Mutational analysis of a nanobody against an alphaproteobacterial thioesterase domain

The surface covered by the nanobody comprised loops near the target's N-terminus, neighboring helices and a small piece of strand, with aliphatic, aromatic and charged side chains. The target was a thioesterase domain-containing protein from Alphaproteobacteria. All structures and effects on binding were computed, and none was tested by experiment.

Target sequence: MSSSDVPEGFVAQNLIDPFEKLVGPIFERDEDGQRVTAFRVDERHLGADGTHIHEGQMMAFADASLGCTAYWDNDHTPCVTLSVQASFLAFPKLGDLVECRARFTRKTRSVLFVEAHFTVAGEPVMTASSLWKVLGAK

Starting nanobody: QVKLEESGGGLVQAGGSLRLSCAASGRTSSIAISGWFRQTPGKERELVAAINWYNGYTHYADSVKGRFTISRDNAKSTVYLQMNSLKPEDTAVYYCAASKSGRYVDYWGPGTQVTVSS

A model of the two together, with the target as the first chain:
């Protein structure tokens, strides 16, 4: 199963960032007005055992996915990561589709607070919280 | 706020060259990265090349490395794609794209057709 096959109901994001292209493709869909982002675990994402995801890929996906919410759902306002903290609950494996559902917990003019839950087939695998600096805020 | 307009598309024979231009107007100082995507019917858009407006750093899809060159003219707010050694597989609609964040595409041009005949 190729990571480039777009999962049913999803579309691939148009990634212009060279790093996010390396770790993607990243997929998205709408679920009753909420953005769901996803990626499929393939061989490029695996840790030393050749089966389970490397934690760094999960962190990179968290930065990309919570960043989607911080940018798109804040009037397309440029922002940068200040912090991302994650709690790993399970480790996705080769072939898994990792889904992320993120939401604001607070918006201010200069700092955005975003939290997210990550699932594989509906089962929790990670949670994350993050802070984002709004660029150009006064 | 930013409007993008491509030019330079057309029909060319395999092995030939073509130069695309993308003129930006409006609040162009907000653009961090510009690039070119291409799309064939029934497929997703694919990033071809990107350039950072401030430092000139470039990135290319593997399928075009060594054949295509992206460049910028800051005074004209224009980005160029020089396409050499064209192949029939390069046939697509080419879209200019611009990003305020450097991560996500905020602005698209209407697209210009490039057709490479064998």
């Amino acid at each position: 199963m190729s990571s480039s096959d777009v999962p049913e109901g999803f579309v691939a994001q148009n990634l212009i960032d060279p790093f996010e292209k390396l770790v993607g493709p990243i997929f998205e869909r709408d679920e009753d007005g909420q953005r769901v982002t996803a990626f499929r675990v393939d061989e490029r994402h695996l840790g030393a055992d050749g089966t389970h995801i490397h934690e760094g890929q999960m962190m990179a996906f968290a930065d990309a996915s919570l960043g989607c919410t911080a940018y798109w759902d804040n009037d397309h306002t440029p922002c940068v990561t200040l912090s991302v903290q994650a709690s790993f609950l399970a480790f996705p494996k080769l072939g898994d589709l990792v889904e992320c559902r993120a939401r604001f917990t607070r918006k201010t003019r200069s700092v955005l607070f975003v939290e997210a839950h990550f699932t594989v087939a509906g089962e929790p695998v990670m949670t994350a919280s993050s802070l984002w600096k709004v660029l150009g805020a006064k | 706020q930013v409007k993008l307009e491509e030019s330079g598309g057309g029909l060319v024979q395999a092995g030939g060259s073509l130069r695309l231009s993308c003129a930006a107007s409006g609040r162009t100082s907000s653009i961090a990265i510009s690039g070119w995507f291409r799309q064939t019917p029934g497929k997703e858009r694919e990033l071809v090349a990107a350039i950072n407006w401030y430092n000139g750093y470039t990135h290319y899809a593997d399928s075009v490395k060594g054949r295509f060159t992206i460049s910028r003219d800051n005074a004209k707010s224009t980005v160029y794609l020089q396409m050499n050694s064209l192949k029939p597989e390069d046939t697509a609609v080419y879209y200019c794209a611009a990003s305020k964040s450097g991560r996500y595409v905020d602005y698209w041009g209407p697209g210009t057709q490039v057709t490479v005949s064998s």

Residues were numbered sequentially along each chain, without an antibody numbering scheme. Every mutation was in the binder, and each variant was compared with its parent, the best design up to that point. Mutations were discarded unless stated otherwise.

1. S101D and Y104W altered CDR3, where S101 rested against target Y71, and Y104 lay against target C68, Y71 and W72 while hydrogen bonding to the backbone of A64 and C68. With these mutations, the binder was predicted to bind far less avidly. No reliable complex emerged. The added charge or the bulkier ring, which lacks tyrosine's hydroxyl, could have been responsible.

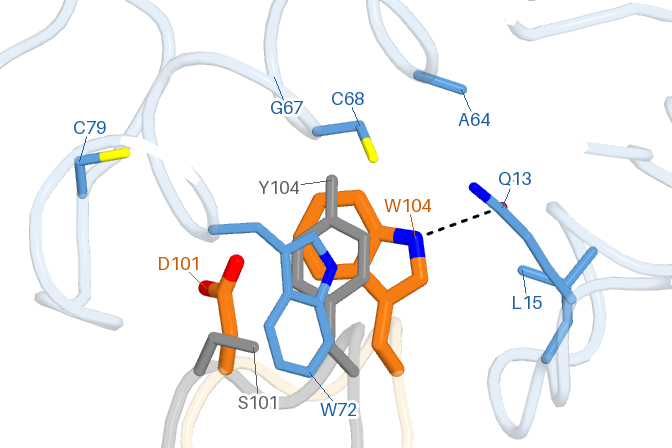
Y104W and S101D near target A64, C68 and W72, with old side chains in gray, new ones in orange and target residues in blue. Throughout, dashed lines are the polar contacts of just the one model drawn; the text counts only contacts that most of the models share.

2. G102D replaced a CDR3 glycine that only grazed target I16 and D17. Set against the parent, the variant was a weaker predicted binder. Its placement was uncertain; the loop may have needed glycine's flexibility, or target D17 may have repelled the new carboxylate.

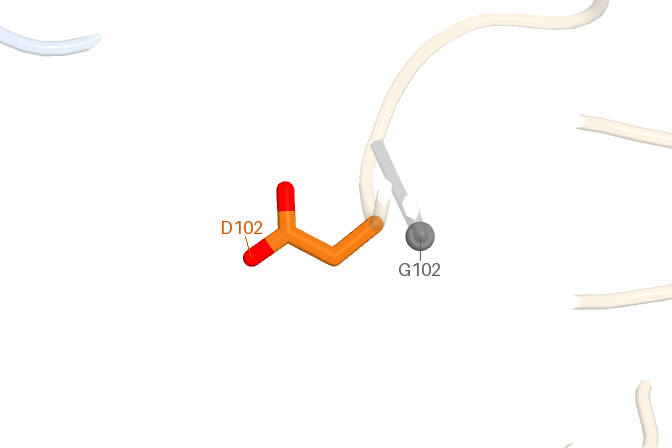
G102D, with no target residue close enough to be drawn.

3. D106H changed the CDR3 aspartate that lay against target Y71 and hydrogen bonded to it. Relative to the parent, it seemed to strongly disfavor complex formation in the models. No dependable binding mode was found, perhaps because imidazole substituted poorly for a carboxylate accepting the tyrosine's hydrogen bond.

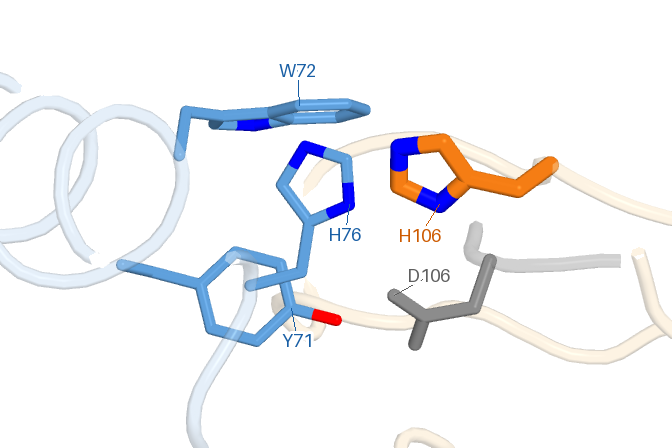
D106H near target Y71, W72 and H76.

4. R103P removed the CDR3 arginine that formed salt bridges with target E20 and D63. With proline there, the binder was expected to bind much less avidly. The complex was poorly defined, plausibly because the acidic patch lost its counter-charge and proline constrained the loop.

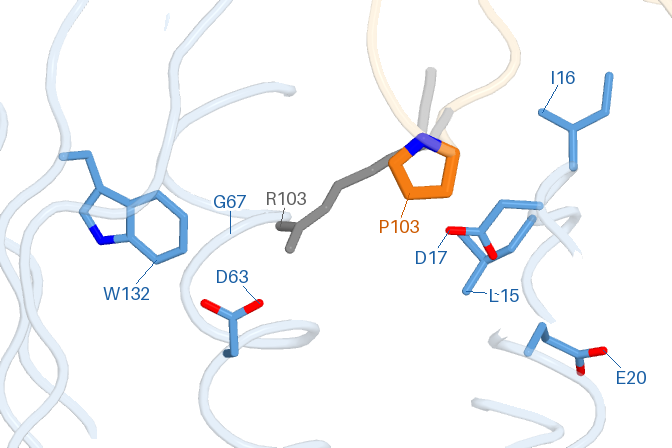
R103P near target D17, E20 and D63.

5. D106N exchanged the aspartate bonded to target Y71 for its neutral amide. The variant was computed to be a far weaker binder than the parent. It could not be placed reliably. Since asparagine is almost the same size, the charged carboxylate itself appeared to matter.

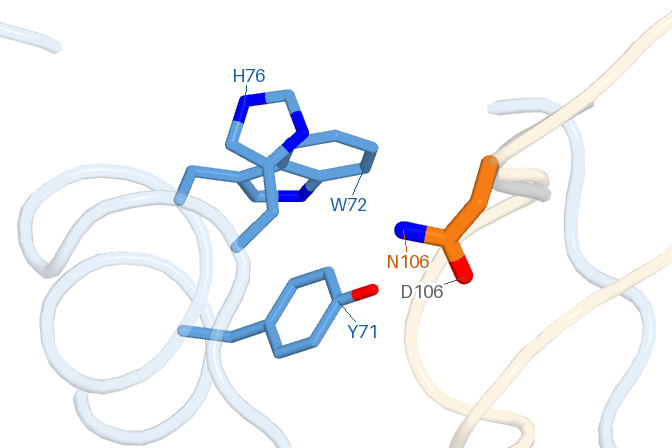
D106N, laid onto the earlier design's pose, near target Y71, W72 and H76.

6. Y104F removed the hydroxyl from the tyrosine that hydrogen bonded to the backbone of target A64 and C68. The mutation was predicted to disfavor complex formation. The binding mode became uncertain although the ring remained, suggesting that the hydroxyl helped anchor it.

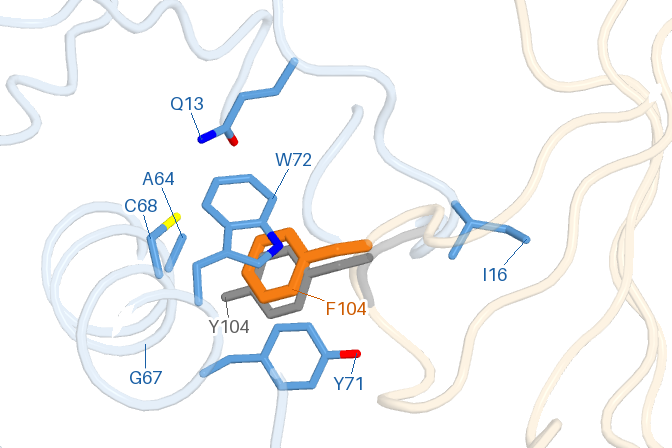
Y104F near target A64, C68, Y71 and W72.

7. K100I and R103Y replaced the CDR3 lysine hydrogen bonded to the backbone of target H76 and the arginine paired with target E20 and D63. With both, the modeled binder bound far less avidly. No credible arrangement was obtained. Loss of the salt bridges, as with R103P, was a plausible cause, although K100I was not tested alone.

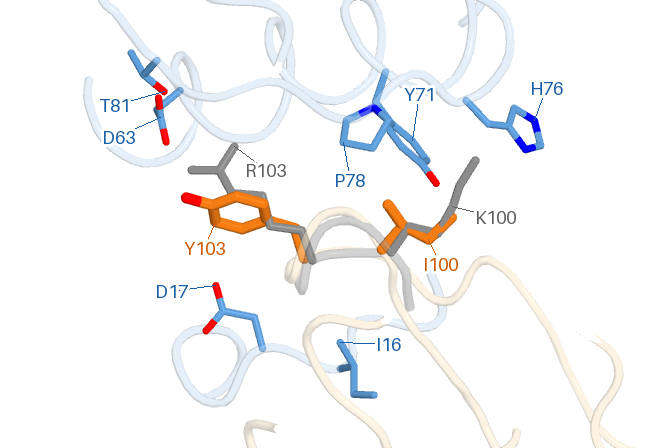
R103Y and K100I near target D17, D63, Y71 and H76.

8. G102N and Y104K changed the glycine skimming target I16 and D17 and the tyrosine seated against target C68, Y71 and W72. The variant was a weaker predicted binder than the parent. It docked differently, with N102 touching target C79 and hydrogen bonding to its backbone, and K104 just reaching target L135. Either mutation might have unsettled the original arrangement, as both positions had proved sensitive alone.

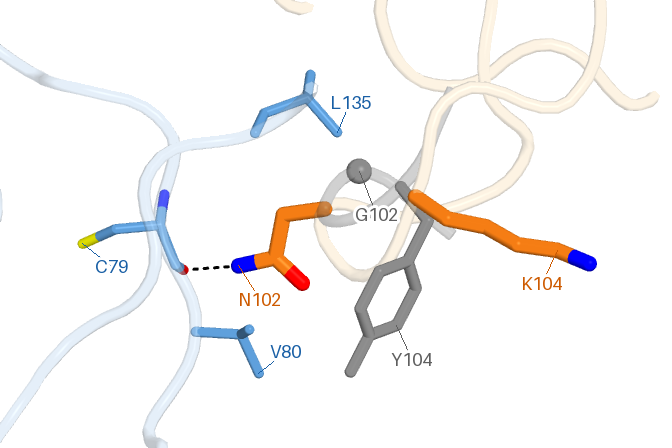
Y104K and G102N near target C79, V80 and L135, with the old binder laid onto the new pose.

9. K100D reversed the charge of the lysine bonded to the backbone of target H76. Relative to the parent, it seemed to favor complex formation in the models, and it was carried forward. D100 made no lasting target contact, but binder H59 gained a hydrogen bond to the backbone of target I16. The lysine's bond was evidently dispensable, and the benefit may have come indirectly from a slight reseating of the binder.

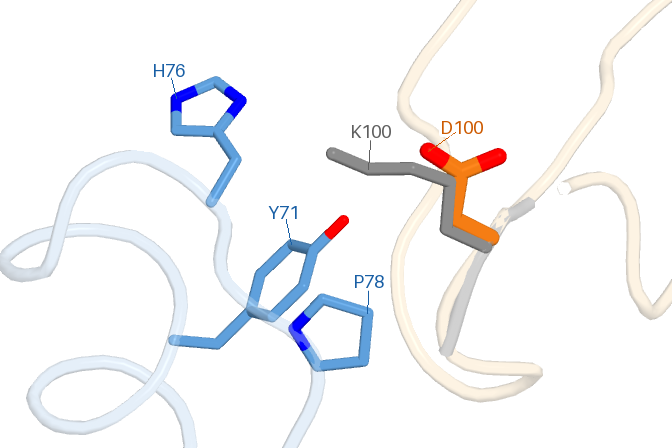
K100D near target Y71, H76 and P78.

10. T58A and S101L altered a CDR2 threonine with no persistent target contact and the serine resting on target Y71. With this pair, the binder was expected to bind more avidly, and the variant became the parent. A58 likewise stayed off the target, whereas L101 lay against target Y71 and P78. Leucine probably suited these nonpolar ring surfaces, although neither mutation was isolated.

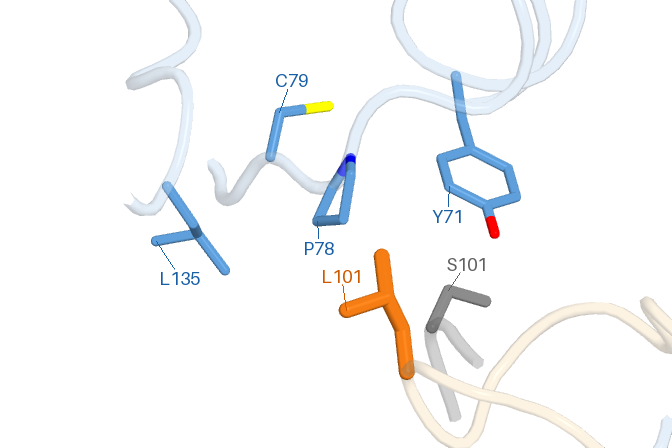
S101L near target Y71, P78 and C79.

11. H59Y and D106L replaced the CDR2 histidine lying against target P18 and the aspartate bonded to target Y71. The variant was computed to be a much weaker binder than the parent. Its position was unresolved. Earlier results at residue 106 suggested that losing the carboxylate could suffice, leaving the effect of H59Y unknown.

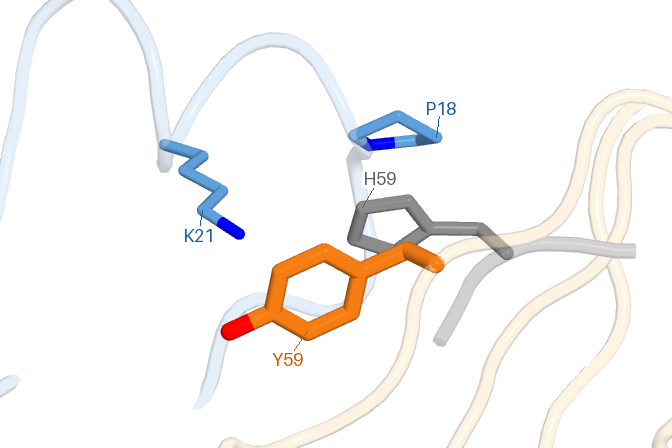
H59Y near target P18 and K21.

12. V105T introduced a hydroxyl into the CDR3 valine that contacted target N14 and I16. It was predicted to disfavor complex formation relative to the parent. The binder shifted to another arrangement, in which T105 merely brushed target K133. Threonine closely matches valine in shape, so its polarity was probably unwelcome beside target I16.

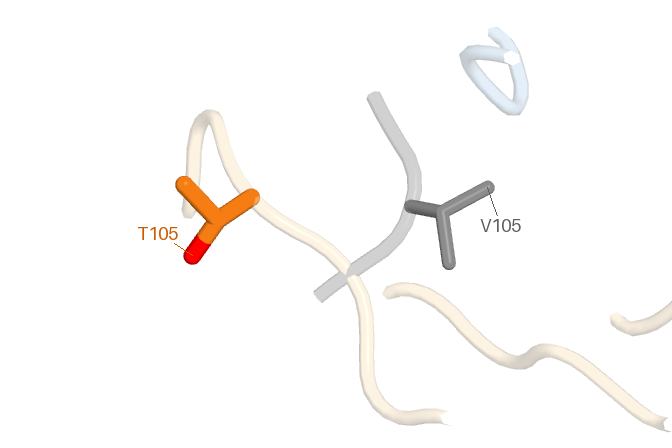
V105T, with the old binder laid onto the new pose and no target residue close enough to be drawn.

13. H59M and V105L changed the histidine on target P18 and the valine against target N14 and I16. With these mutations, the binder was expected to bind far less avidly. No well-defined complex formed. Methionine could not reproduce histidine's hydrogen bonding and leucine may have fitted poorly, but their contributions could not be separated.

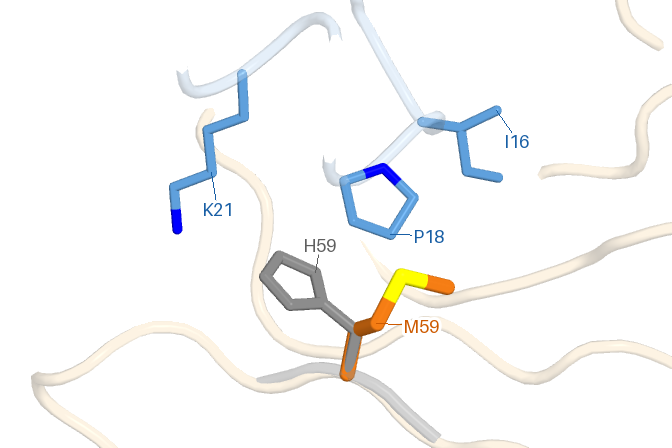
H59M, laid onto the earlier design's pose, near target I16, P18 and K21.

14. S99I enlarged a CDR3 serine in marginal contact with target I16. Set against the parent, the variant was a far weaker predicted binder. It adopted another orientation, with I99 against target K133, V134 and L135. The original interface may have lacked room for a branched side chain.

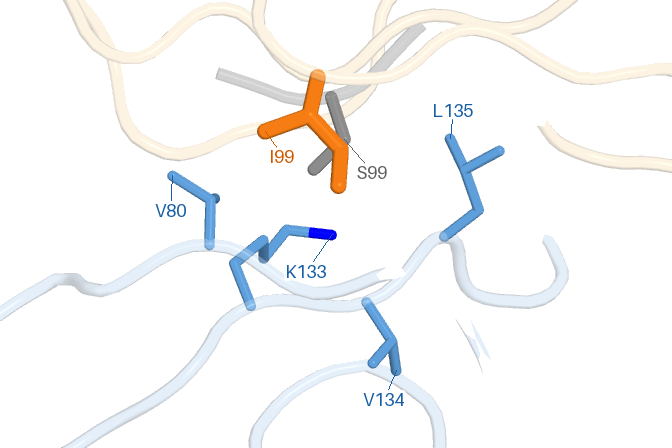
S99I near target V80, K133, V134 and L135, with the old binder laid onto the new pose.

15. H59L and R103H replaced the histidine on target P18 and the arginine that touched target D17 and paired with E20 and D63. Together they seemed to strongly disfavor the modeled complex. No trustworthy placement was found. Histidine, shorter and mostly neutral, presumably could not sustain the salt bridges, although H59L may also have contributed.

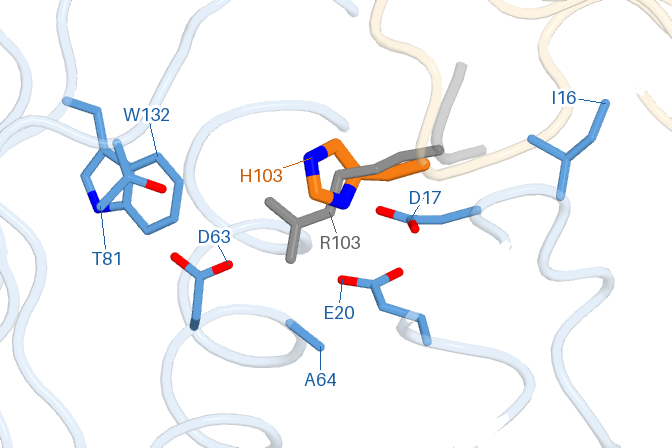
R103H near target D17, E20 and D63.

16. A32L and A50G changed a CDR1 alanine without sustained target contact and a CDR2 alanine touching target I16. With these mutations, the binder was predicted to bind more avidly, and both were retained. Neither new residue consistently touched the target, so the contacts did not explain the gain.

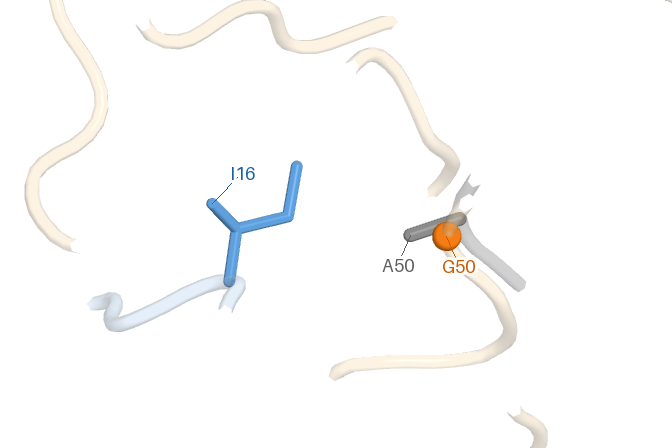
A50G near target I16.

17. I33P and A97S altered the CDR1 isoleucine lying against target I16 and a CDR3 alanine at that residue's edge. The variant was computed to be a much weaker binder than the parent. Its binding mode was indeterminate. Proline may have distorted the backbone, or serine added unsuitable polarity near target I16.

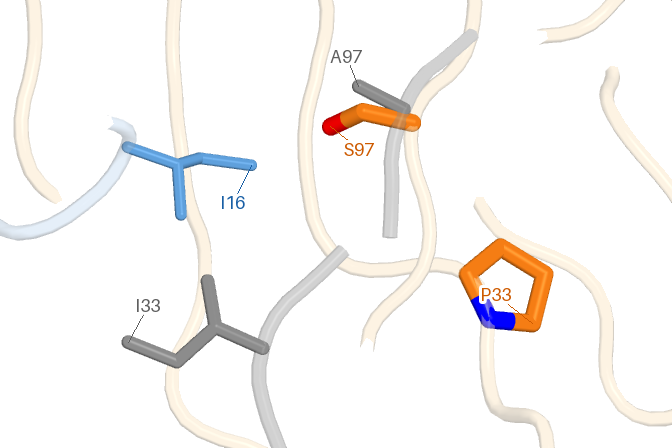
I33P and A97S, laid onto the earlier design's pose, near target I16.

The best design overall was variant 16, carrying A32L, A50G, T58A, K100D and S101L. Its interface was modeled with confidence, and its predicted binding was far better than that of the starting nanobody.

Final nanobody: QVKLEESGGGLVQAGGSLRLSCAASGRTSSILISGWFRQTPGKERELVAGINWYNGYAHYADSVKGRFTISRDNAKSTVYLQMNSLKPEDTAVYYCAASDLGRYVDYWGPGTQVTVSS

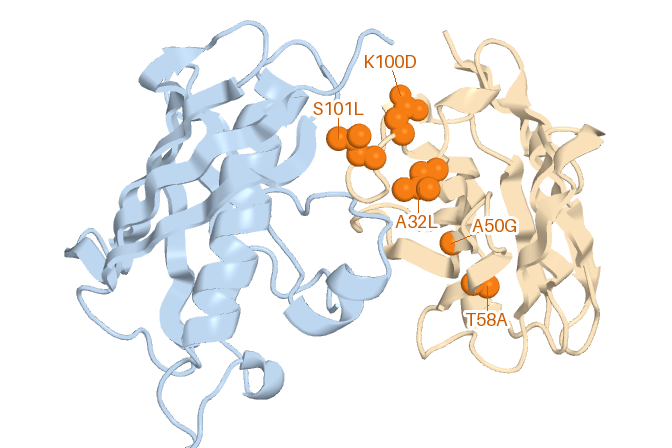
The final complex, with the target in pale blue, the binder in pale orange and side chains that differ from the start as orange spheres.

The predictions favored a binder built around a largely preserved CDR3. They called for arginine at 103, paired in the final model with target D17 and D63; tyrosine at 104, with its ring against target Y71 and W72 and its hydroxyl available to the backbone of A64 and C68; and aspartate at 106, bonded to target Y71. Target I16 was best served by nonpolar neighbors, namely binder I33, F37, L47 and V105. Binder H59 contacted target P18 and the backbone of I16, although its replacements were only tested alongside other mutations.

Predicted gains came at the margins of this core, with aspartate at 100 and, within paired mutations, leucine at 101 against target Y71 and P78 and glycine at 50. The models argued against bulk at 99, replacing glycine at 102, polarity at 105, removing the hydroxyl at 104, and losing the charge at 103 or 106.